The target was the bacterial Phage ABA sandwich domain-containing protein.

Target sequence: MSYDVHIVRTDNWWDADQDPITKDEVDVLIASDAELNWSATDWTDMSDEQGNVIRYFSIAWKGEPFCWWYRHEIRCVWPGEDRLAKMVAIAKVLRARVVGDEGEEYR

Starting antibody Fv, numbered sequentially along each chain: VH: EVKLEESGGGLVQPGGSMKLSCVASGFDFLYSGLNWVRQSPEKGLEWVAEIFILSLIDVTYYAESVKGRFTISSDKSKRSVYLQMNNLRAEDTGIYFCSLVEEYFEYWGQGTLVTVSS VL: QAVVTQESALTTSPGETVTLTCRSSTGAVSTSIDANWVQEKPDHLFTGLIGGTSNRNPGVPARFSGSLIGDKAALTITGAQTDDEAIYFCALEDPRNPVFGGGTKLTVL

A model of the two together, with the target as the first chain:
Amino acid sequence: MSYDVHIVRTDNWWDADQDPITKDEVDVLIASDAELNWSATDWTDMSDEQGNVIRYFSIAWKGEPFCWWYRHEIRCVWPGEDRLAKMVAIAKVLRARVVGDEGEEYR
Amino acid sequence: EVKLEESGGGLVQPGGSMKLSCVASGFDFLYSGLNWVRQSPEKGLEWVAEIFILSLIDVTYYAESVKGRFTISSDKSKRSVYLQMNNLRAEDTGIYFCSLVEEYFEYWGQGTLVTVSS
Amino acid sequence: QAVVTQESALTTSPGETVTLTCRSSTGAVSTSIDANWVQEKPDHLFTGLIGGTSNRNPGVPARFSGSLIGDKAALTITGAQTDDEAIYFCALEDPRNPVFGGGTKLTVL
């Protein structure tokens, strides 16, 4: 049903915690690229299995909803061609790779 | 046609400084990534630094051997990338190339020679 | 830090198929690692051949191809020409930084 695309540094996206993309790195990226913004009004808190609060931070591209950063990765519901190209560009800047839910690599 | 032209090399004493330039044309400079790579007889090819030219602030990366001594930067109005090299050592001697990867395609300049010798 | 190893020299003849390899000291060269190939001719003339393991640069002859063979990256020249005599470097993009091999000197006799 839903298919997500991930920006991660590991071979498999579910291993992202082993080489995480940090919030600080994404903060730098957002500050570096005028097309990207944190969405001040679009975030969600979730709890992990230990009860720790995890915030999903929303990223906008050209003023439109785009991706989320949370924990160790950047994630987007299937973005379509134009948005996928932007994810690939972002991944290069972050020294990361773009993979789909089933392990498909996008370059 | 992608063109990369390096300049600024020469002879410098250990501990000295030098600034290299790379003038780029034939591609979209904004949102591109450019590299400095050096070649020496002792070490072969060695990646030195990378710059991603973004609309607000450039994002940069350095090889461990040059961190703290070298600074990569850009000037978008001149379509140029620079490598400021400080506290130079003999092992920094080599031919320095500017290179670009656009999608999968890698382009190289002709290089500029840096000789660090007392 | 990874060490990237290439054959130091190979000799072939015009018309023959030759394969150059590129291995990493840290493990198999997998699909998650980009392997790039560049050709050096005199004097320090570098030409990109293959990027992203298998993607040929524009203008590079079709006889050049890149692939993974076993746990190594490979550059294959199908029907070598005398003009292919050069030094060939591979670079592996280990998670963060590219690392170059020592180069393979290809002689075409």

All structures were predicted, and every verdict on binding was computed from them rather than measured.

The first mutant combined heavy-chain S55R and Y104P. S55 had hydrogen-bonded to the backbone of target A34, and Y104 had rested against target R107. The starting design was predicted to be by far the better binder and remained the template. The mutant could not be placed reliably on the target, so no contacts explained the drop.

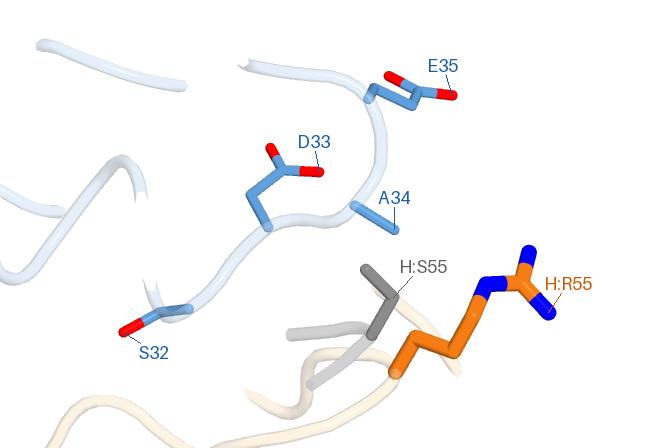
Heavy-chain S55R overlaid on the template's pose, with the old side chain gray, the new one orange and target S32, D33, A34 and E35 blue. Here and below, any dashes link polar atoms that lie close in one sampled model; a bond that most other predictions lack is treated as absent in the text.

Heavy-chain I57G removed a side chain that had leaned on target S32. The swap made the antibody bind better in the prediction and was carried into the template. G57 kept the backbone-to-backbone hydrogen bond with that serine, suggesting that the main chain mattered here and that glycine's flexibility helped the loop settle.

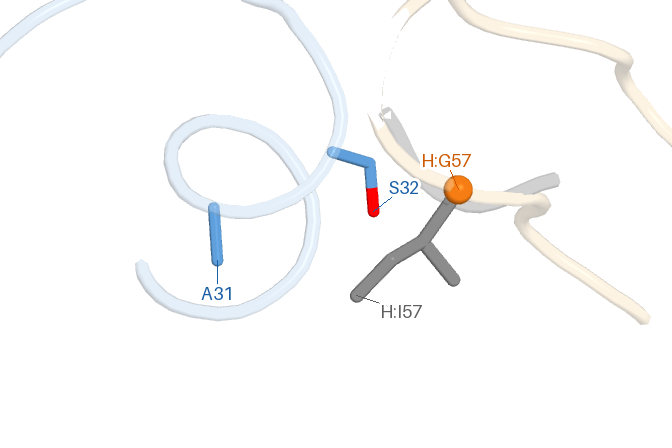
Heavy-chain I57G beside target A31 and S32.

Next came heavy-chain L54E with light-chain S30W. The leucine had packed against target S32 and V93, while the serine had grazed target D11. Together, the swaps gave a severely compromised predicted affinity. W30 lay against D11, but E54 lost V93 and sat near the negative target D33, and heavy-chain Y31 and G57 lost hydrogen bonds. Charge repulsion and lost hydrophobic contact were plausible causes, though the tryptophan may have contributed.

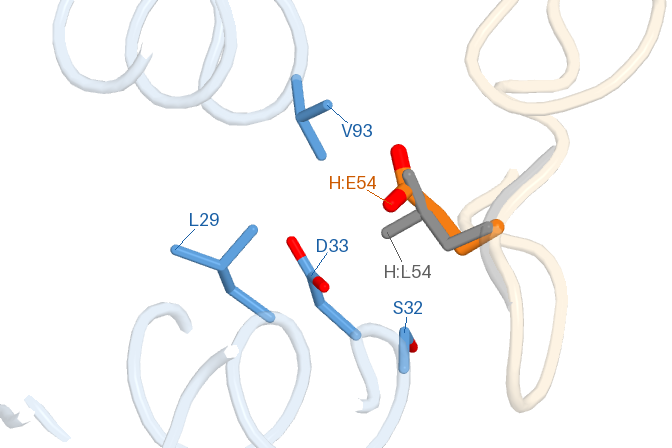
Heavy-chain L54E among target L29, S32, D33 and V93.

Heavy-chain E50M and L54G replaced, respectively, the salt-bridge partner of target R95 and the leucine lying on target S32 and V93. The template was predicted to remain the better binder. M50 only brushed R95, G54 hardly reached S32, and heavy-chain Y31 let go of target D33. Either the missing charge pair or the missing packing could have been responsible.

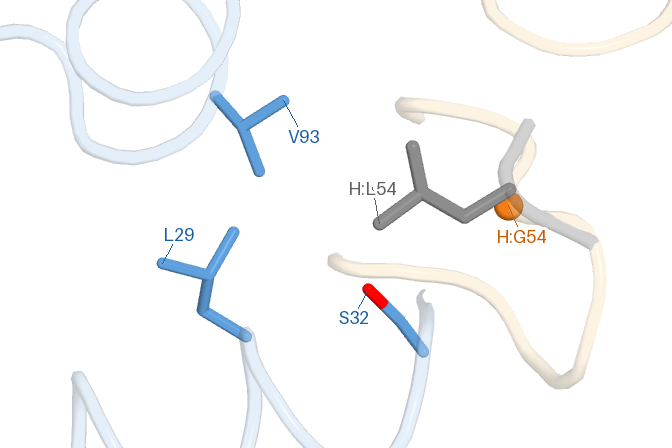
Heavy-chain L54G with target L29, S32 and V93.

Heavy-chain Y31N was paired with heavy-chain D58E. Y31 had touched and hydrogen-bonded to target D33, whereas D58 had skimmed target S32. The pair made the modelled binding worse. N31 held no lasting contact, and E58 stayed at the fringe. Asparagine was probably too short to stand in for tyrosine, although the two effects were not separated.

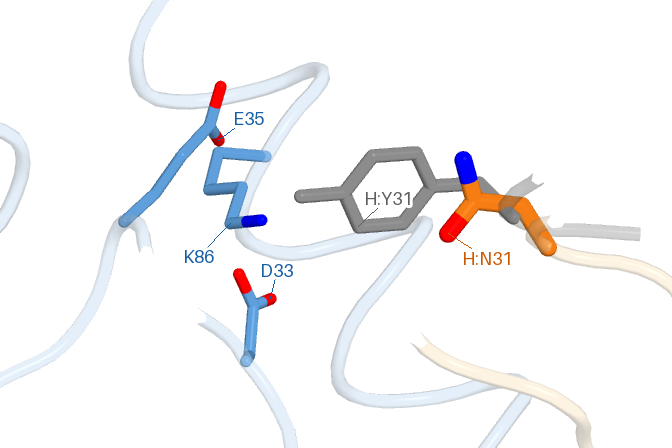
Heavy-chain Y31N with target D33, E35 and K86.

Heavy-chain Y31F and L56F changed that same partner of target D33 and a leucine spanning target S32, D33 and A34. The computed affinity fell sharply. F31, lacking the hydroxyl, made only glancing contact with D33. F56 kept its backbone bond to S32 but left D33, and heavy-chain G57 lost its own bond to S32. The missing hydroxyl, a loop disturbed by the larger ring, or both may have accounted for this.

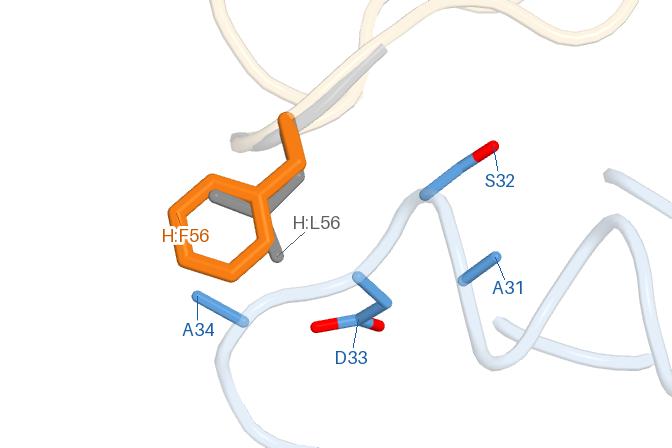
Heavy-chain L56F alongside target A31, S32, D33 and A34.

In light-chain D34N and N97G, the old aspartate had formed a salt bridge with target R107 and the old asparagine a hydrogen bond with target R95. The template was expected to outperform this mutant. N34 still hydrogen-bonded to R107, G97 scarcely met R95, and light-chain R96 lost its salt bridge to target D19. Weaker polar pairing was a likely cause, but neither swap could be singled out.

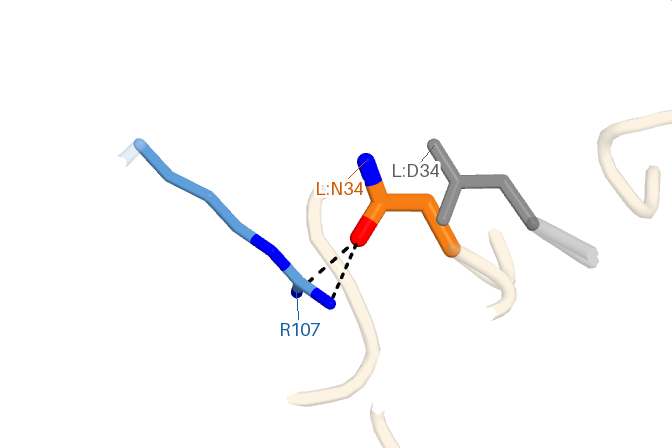
Light-chain D34N next to target R107.

Heavy-chain L54T changed only the leucine that sat against target S32 and V93. It made the antibody a much worse binder in the prediction. T54 gained a hydrogen bond to the S32 backbone but no longer reached V93. A short, polar side chain apparently could not reproduce leucine's hydrophobic fit, even with an extra bond.

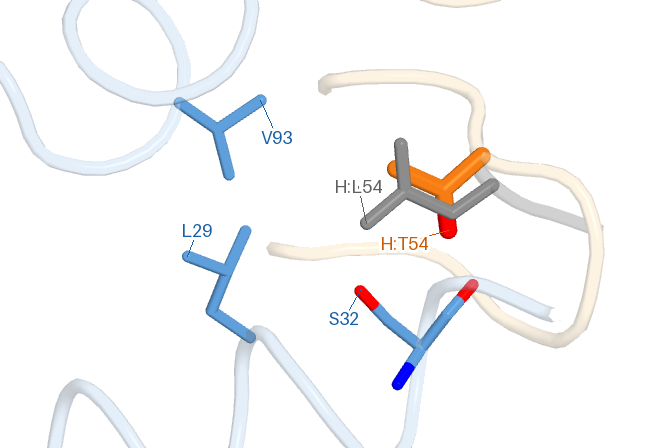
Heavy-chain L54T with target L29, S32 and V93.

Light-chain S30T added a methyl group to a serine that had grazed target D11. Predicted affinity was essentially conserved, and the template stayed unchanged. T30 touched D11 just as lightly, so the methyl seemed to have little to act on.

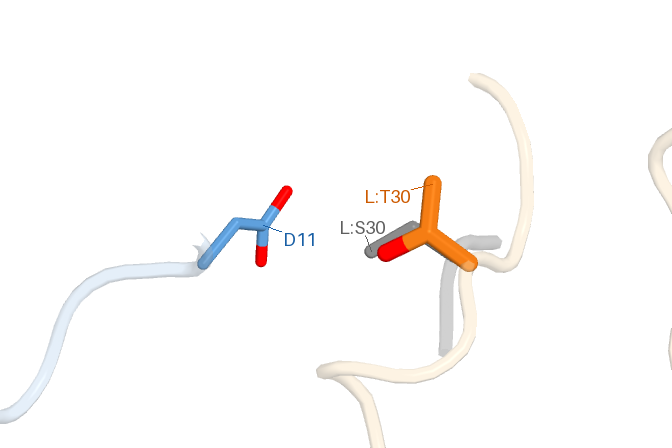
Light-chain S30T near target D11.

Light-chain S30T then returned alongside heavy-chain I53P. The serine had brushed target D11, and the isoleucine had made no consistent contact. This mutant was predicted to outperform the template and replaced it, carrying both swaps forward. Neither new residue steadily touched the target. However, heavy-chain Y31 gained hydrogen bonds to target K86 and K92 and contact with A89, while light-chain S32 and D34 lost their bonds to target D11 and R107. Since S30T alone had been neutral, proline was the likelier contributor, perhaps by stiffening its loop and repositioning its neighbours.

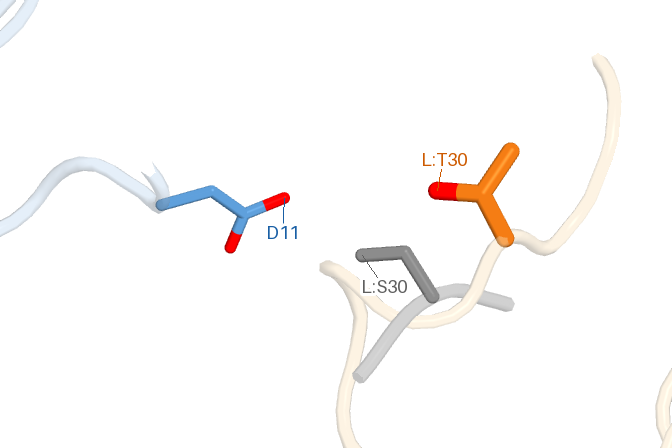
Light-chain S30T, here in the double mutant, with target D11.

Heavy-chain F52D came with light-chain R96E. F52 had lain across target K92 and V93, and R96 had touched target R9 and R95 while forming a salt bridge with target D19. The swaps made predicted binding far worse. No dependable pose emerged, so the loss of an aromatic surface and a charge reversal beside D19 remained only possible explanations.

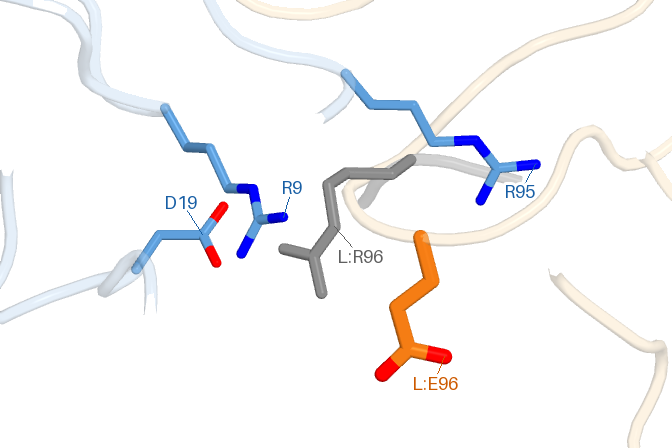
Light-chain R96E overlaid on the template's pose, with target R9, D19 and R95.

Heavy-chain D58S and light-chain P95R altered an aspartate that had skimmed target V28 and S32 and a proline with no regular contact. The computed affinity was about the same, and neither swap was kept. The S58 backbone bonded to target S32, while the new arginine met target R95 and A96 but approached the positive target R97. Light-chain D34 regained its salt bridge as heavy-chain E102 lost one with target K92, so gains and losses may have cancelled.

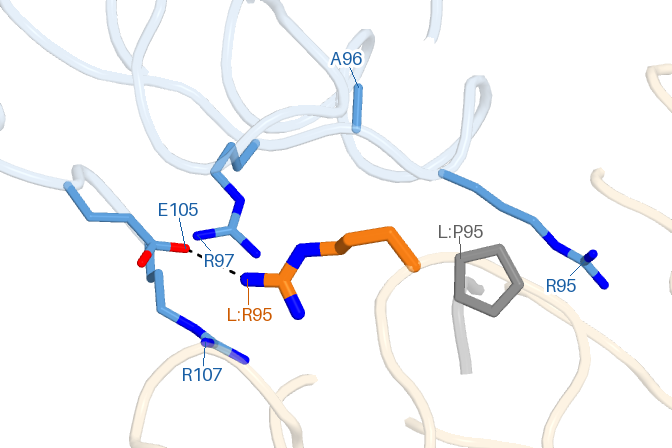
Light-chain P95R with target R95, A96 and R97, the template overlaid on the mutant's pose.

Heavy-chain F52Y added a hydroxyl to the ring covering target K92 and V93. The mutant was predicted to roughly match the template, which was retained. Y52 preserved both contacts and hydrogen-bonded to the K92 backbone. The ring probably did the useful work, since a new hydrogen bond often merely replaces one made with water.

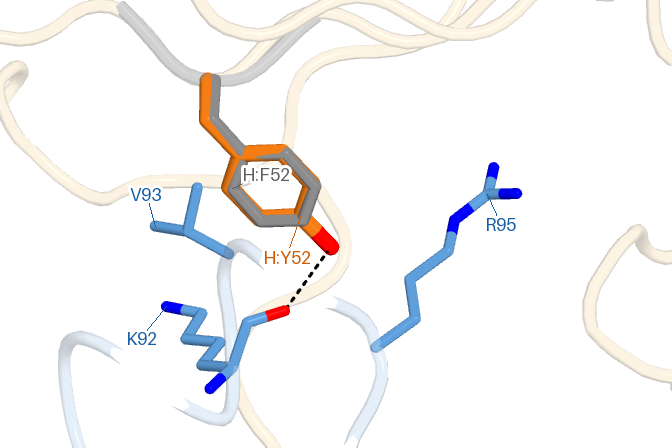
Heavy-chain F52Y with target K92, V93 and R95.

Heavy-chain Y31L replaced a tyrosine that by then hydrogen-bonded to target D33, K86 and, through its backbone, K92, and also touched A89 and V93. The swap made the modelled binding worse. L31 only brushed A89 and V93. As with asparagine and phenylalanine, the bond to D33 disappeared, suggesting that the site needed both tyrosine's reach and its hydroxyl.

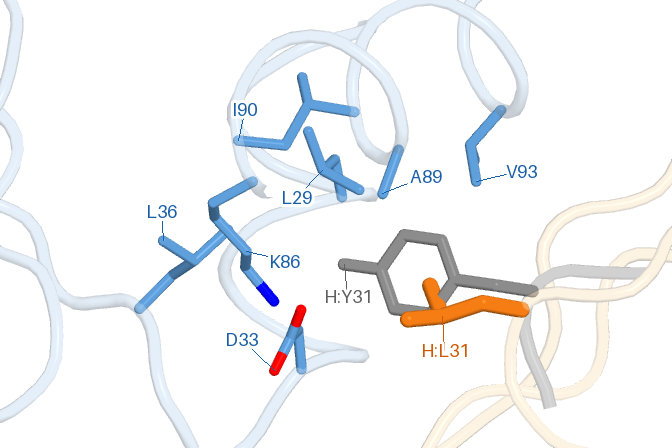
Heavy-chain Y31L among target D33, K86, A89 and V93.

Heavy-chain L54F and Y104F changed the leucine on target S32 and V93 and a tyrosine by then in faint contact with target R107. Predicted affinity was heavily compromised. F104 had no stable contact, whereas F54 kept leucine's partners and added target L29 and D33. Heavy-chain Y31 and S55 each lost a backbone hydrogen bond, so the bulkier ring may have crowded the site, though Y104F could have shared the blame.

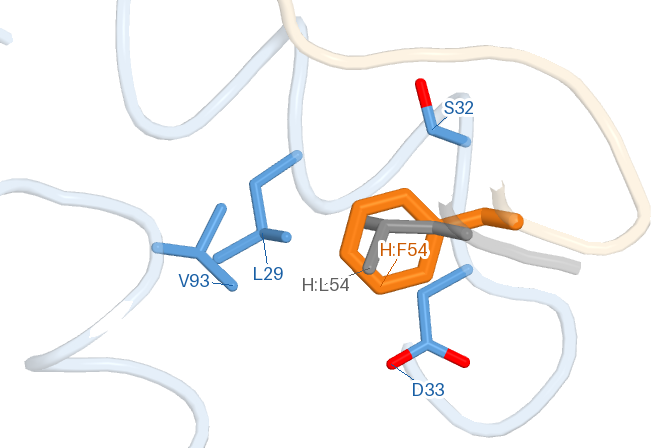
Heavy-chain L54F among target L29, S32, D33 and V93.

Light-chain D34Y replaced an aspartate that no longer made steady contact in the template. The mutant was expected to bind about as well as the template and was not adopted. Y34 hydrogen-bonded to target E105 and R107 and rested against the latter. The contacts did not explain why these additions brought no gain.

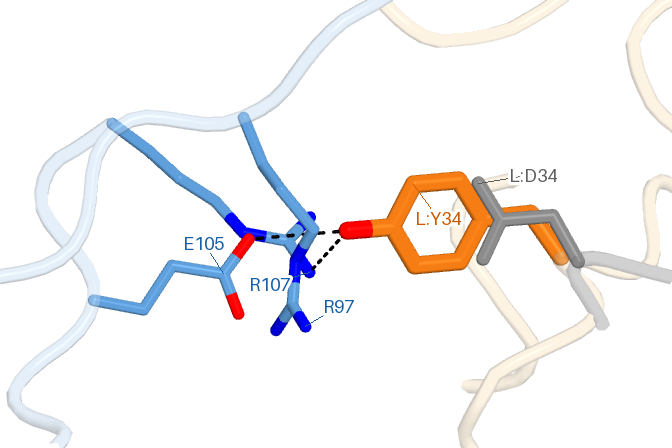
Light-chain D34Y with target R97, E105 and R107.

The best design overall carried heavy-chain I53P and I57G and light-chain S30T. It had a confidently modelled interface and was predicted to bind far better than the start.

Final design: VH: EVKLEESGGGLVQPGGSMKLSCVASGFDFLYSGLNWVRQSPEKGLEWVAEIFPLSLGDVTYYAESVKGRFTISSDKSKRSVYLQMNNLRAEDTGIYFCSLVEEYFEYWGQGTLVTVSS VL: QAVVTQESALTTSPGETVTLTCRSSTGAVTTSIDANWVQEKPDHLFTGLIGGTSNRNPGVPARFSGSLIGDKAALTITGAQTDDEAIYFCALEDPRNPVFGGGTKLTVL

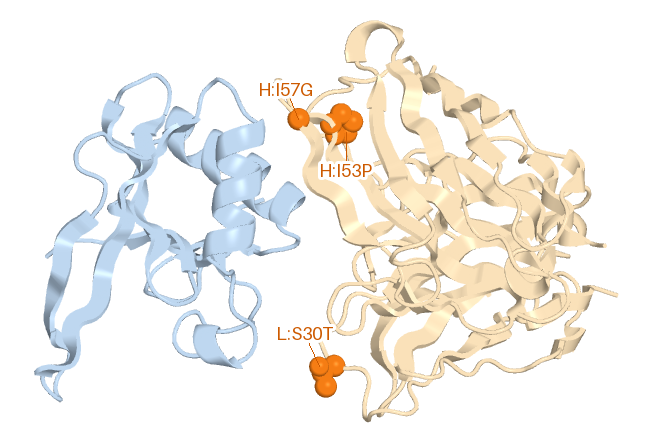
The whole final complex, with the target pale blue, the antibody pale orange and the side chains that differ from the start as orange spheres.

The predictions favored an interface carried mainly by the heavy chain, against target S32 to A34 and K86 to R95. They preferred tyrosine at heavy-chain 31, an aromatic ring at 52 and leucine at 54. Heavy-chain 55 to 57 held target S32 through backbone bonds, with glycine favored at 57 and probably proline at 53. Around this core, the best design paired acidic heavy-chain E50 and E102 with target R95 and K92, basic light-chain R96 with target D19, and polar light-chain N97 with target R95, although none of these was tested alone.

The predictions argued against smaller, charged or bulkier replacements for heavy-chain L54 and against losing the hydrogen bonds of heavy-chain Y31. Extra contacts from heavy-chain 58 or light-chain 34 and 95 brought no clear benefit. Predicted gains came instead from swaps that seemed to adjust loop shape while leaving the central side chains in place.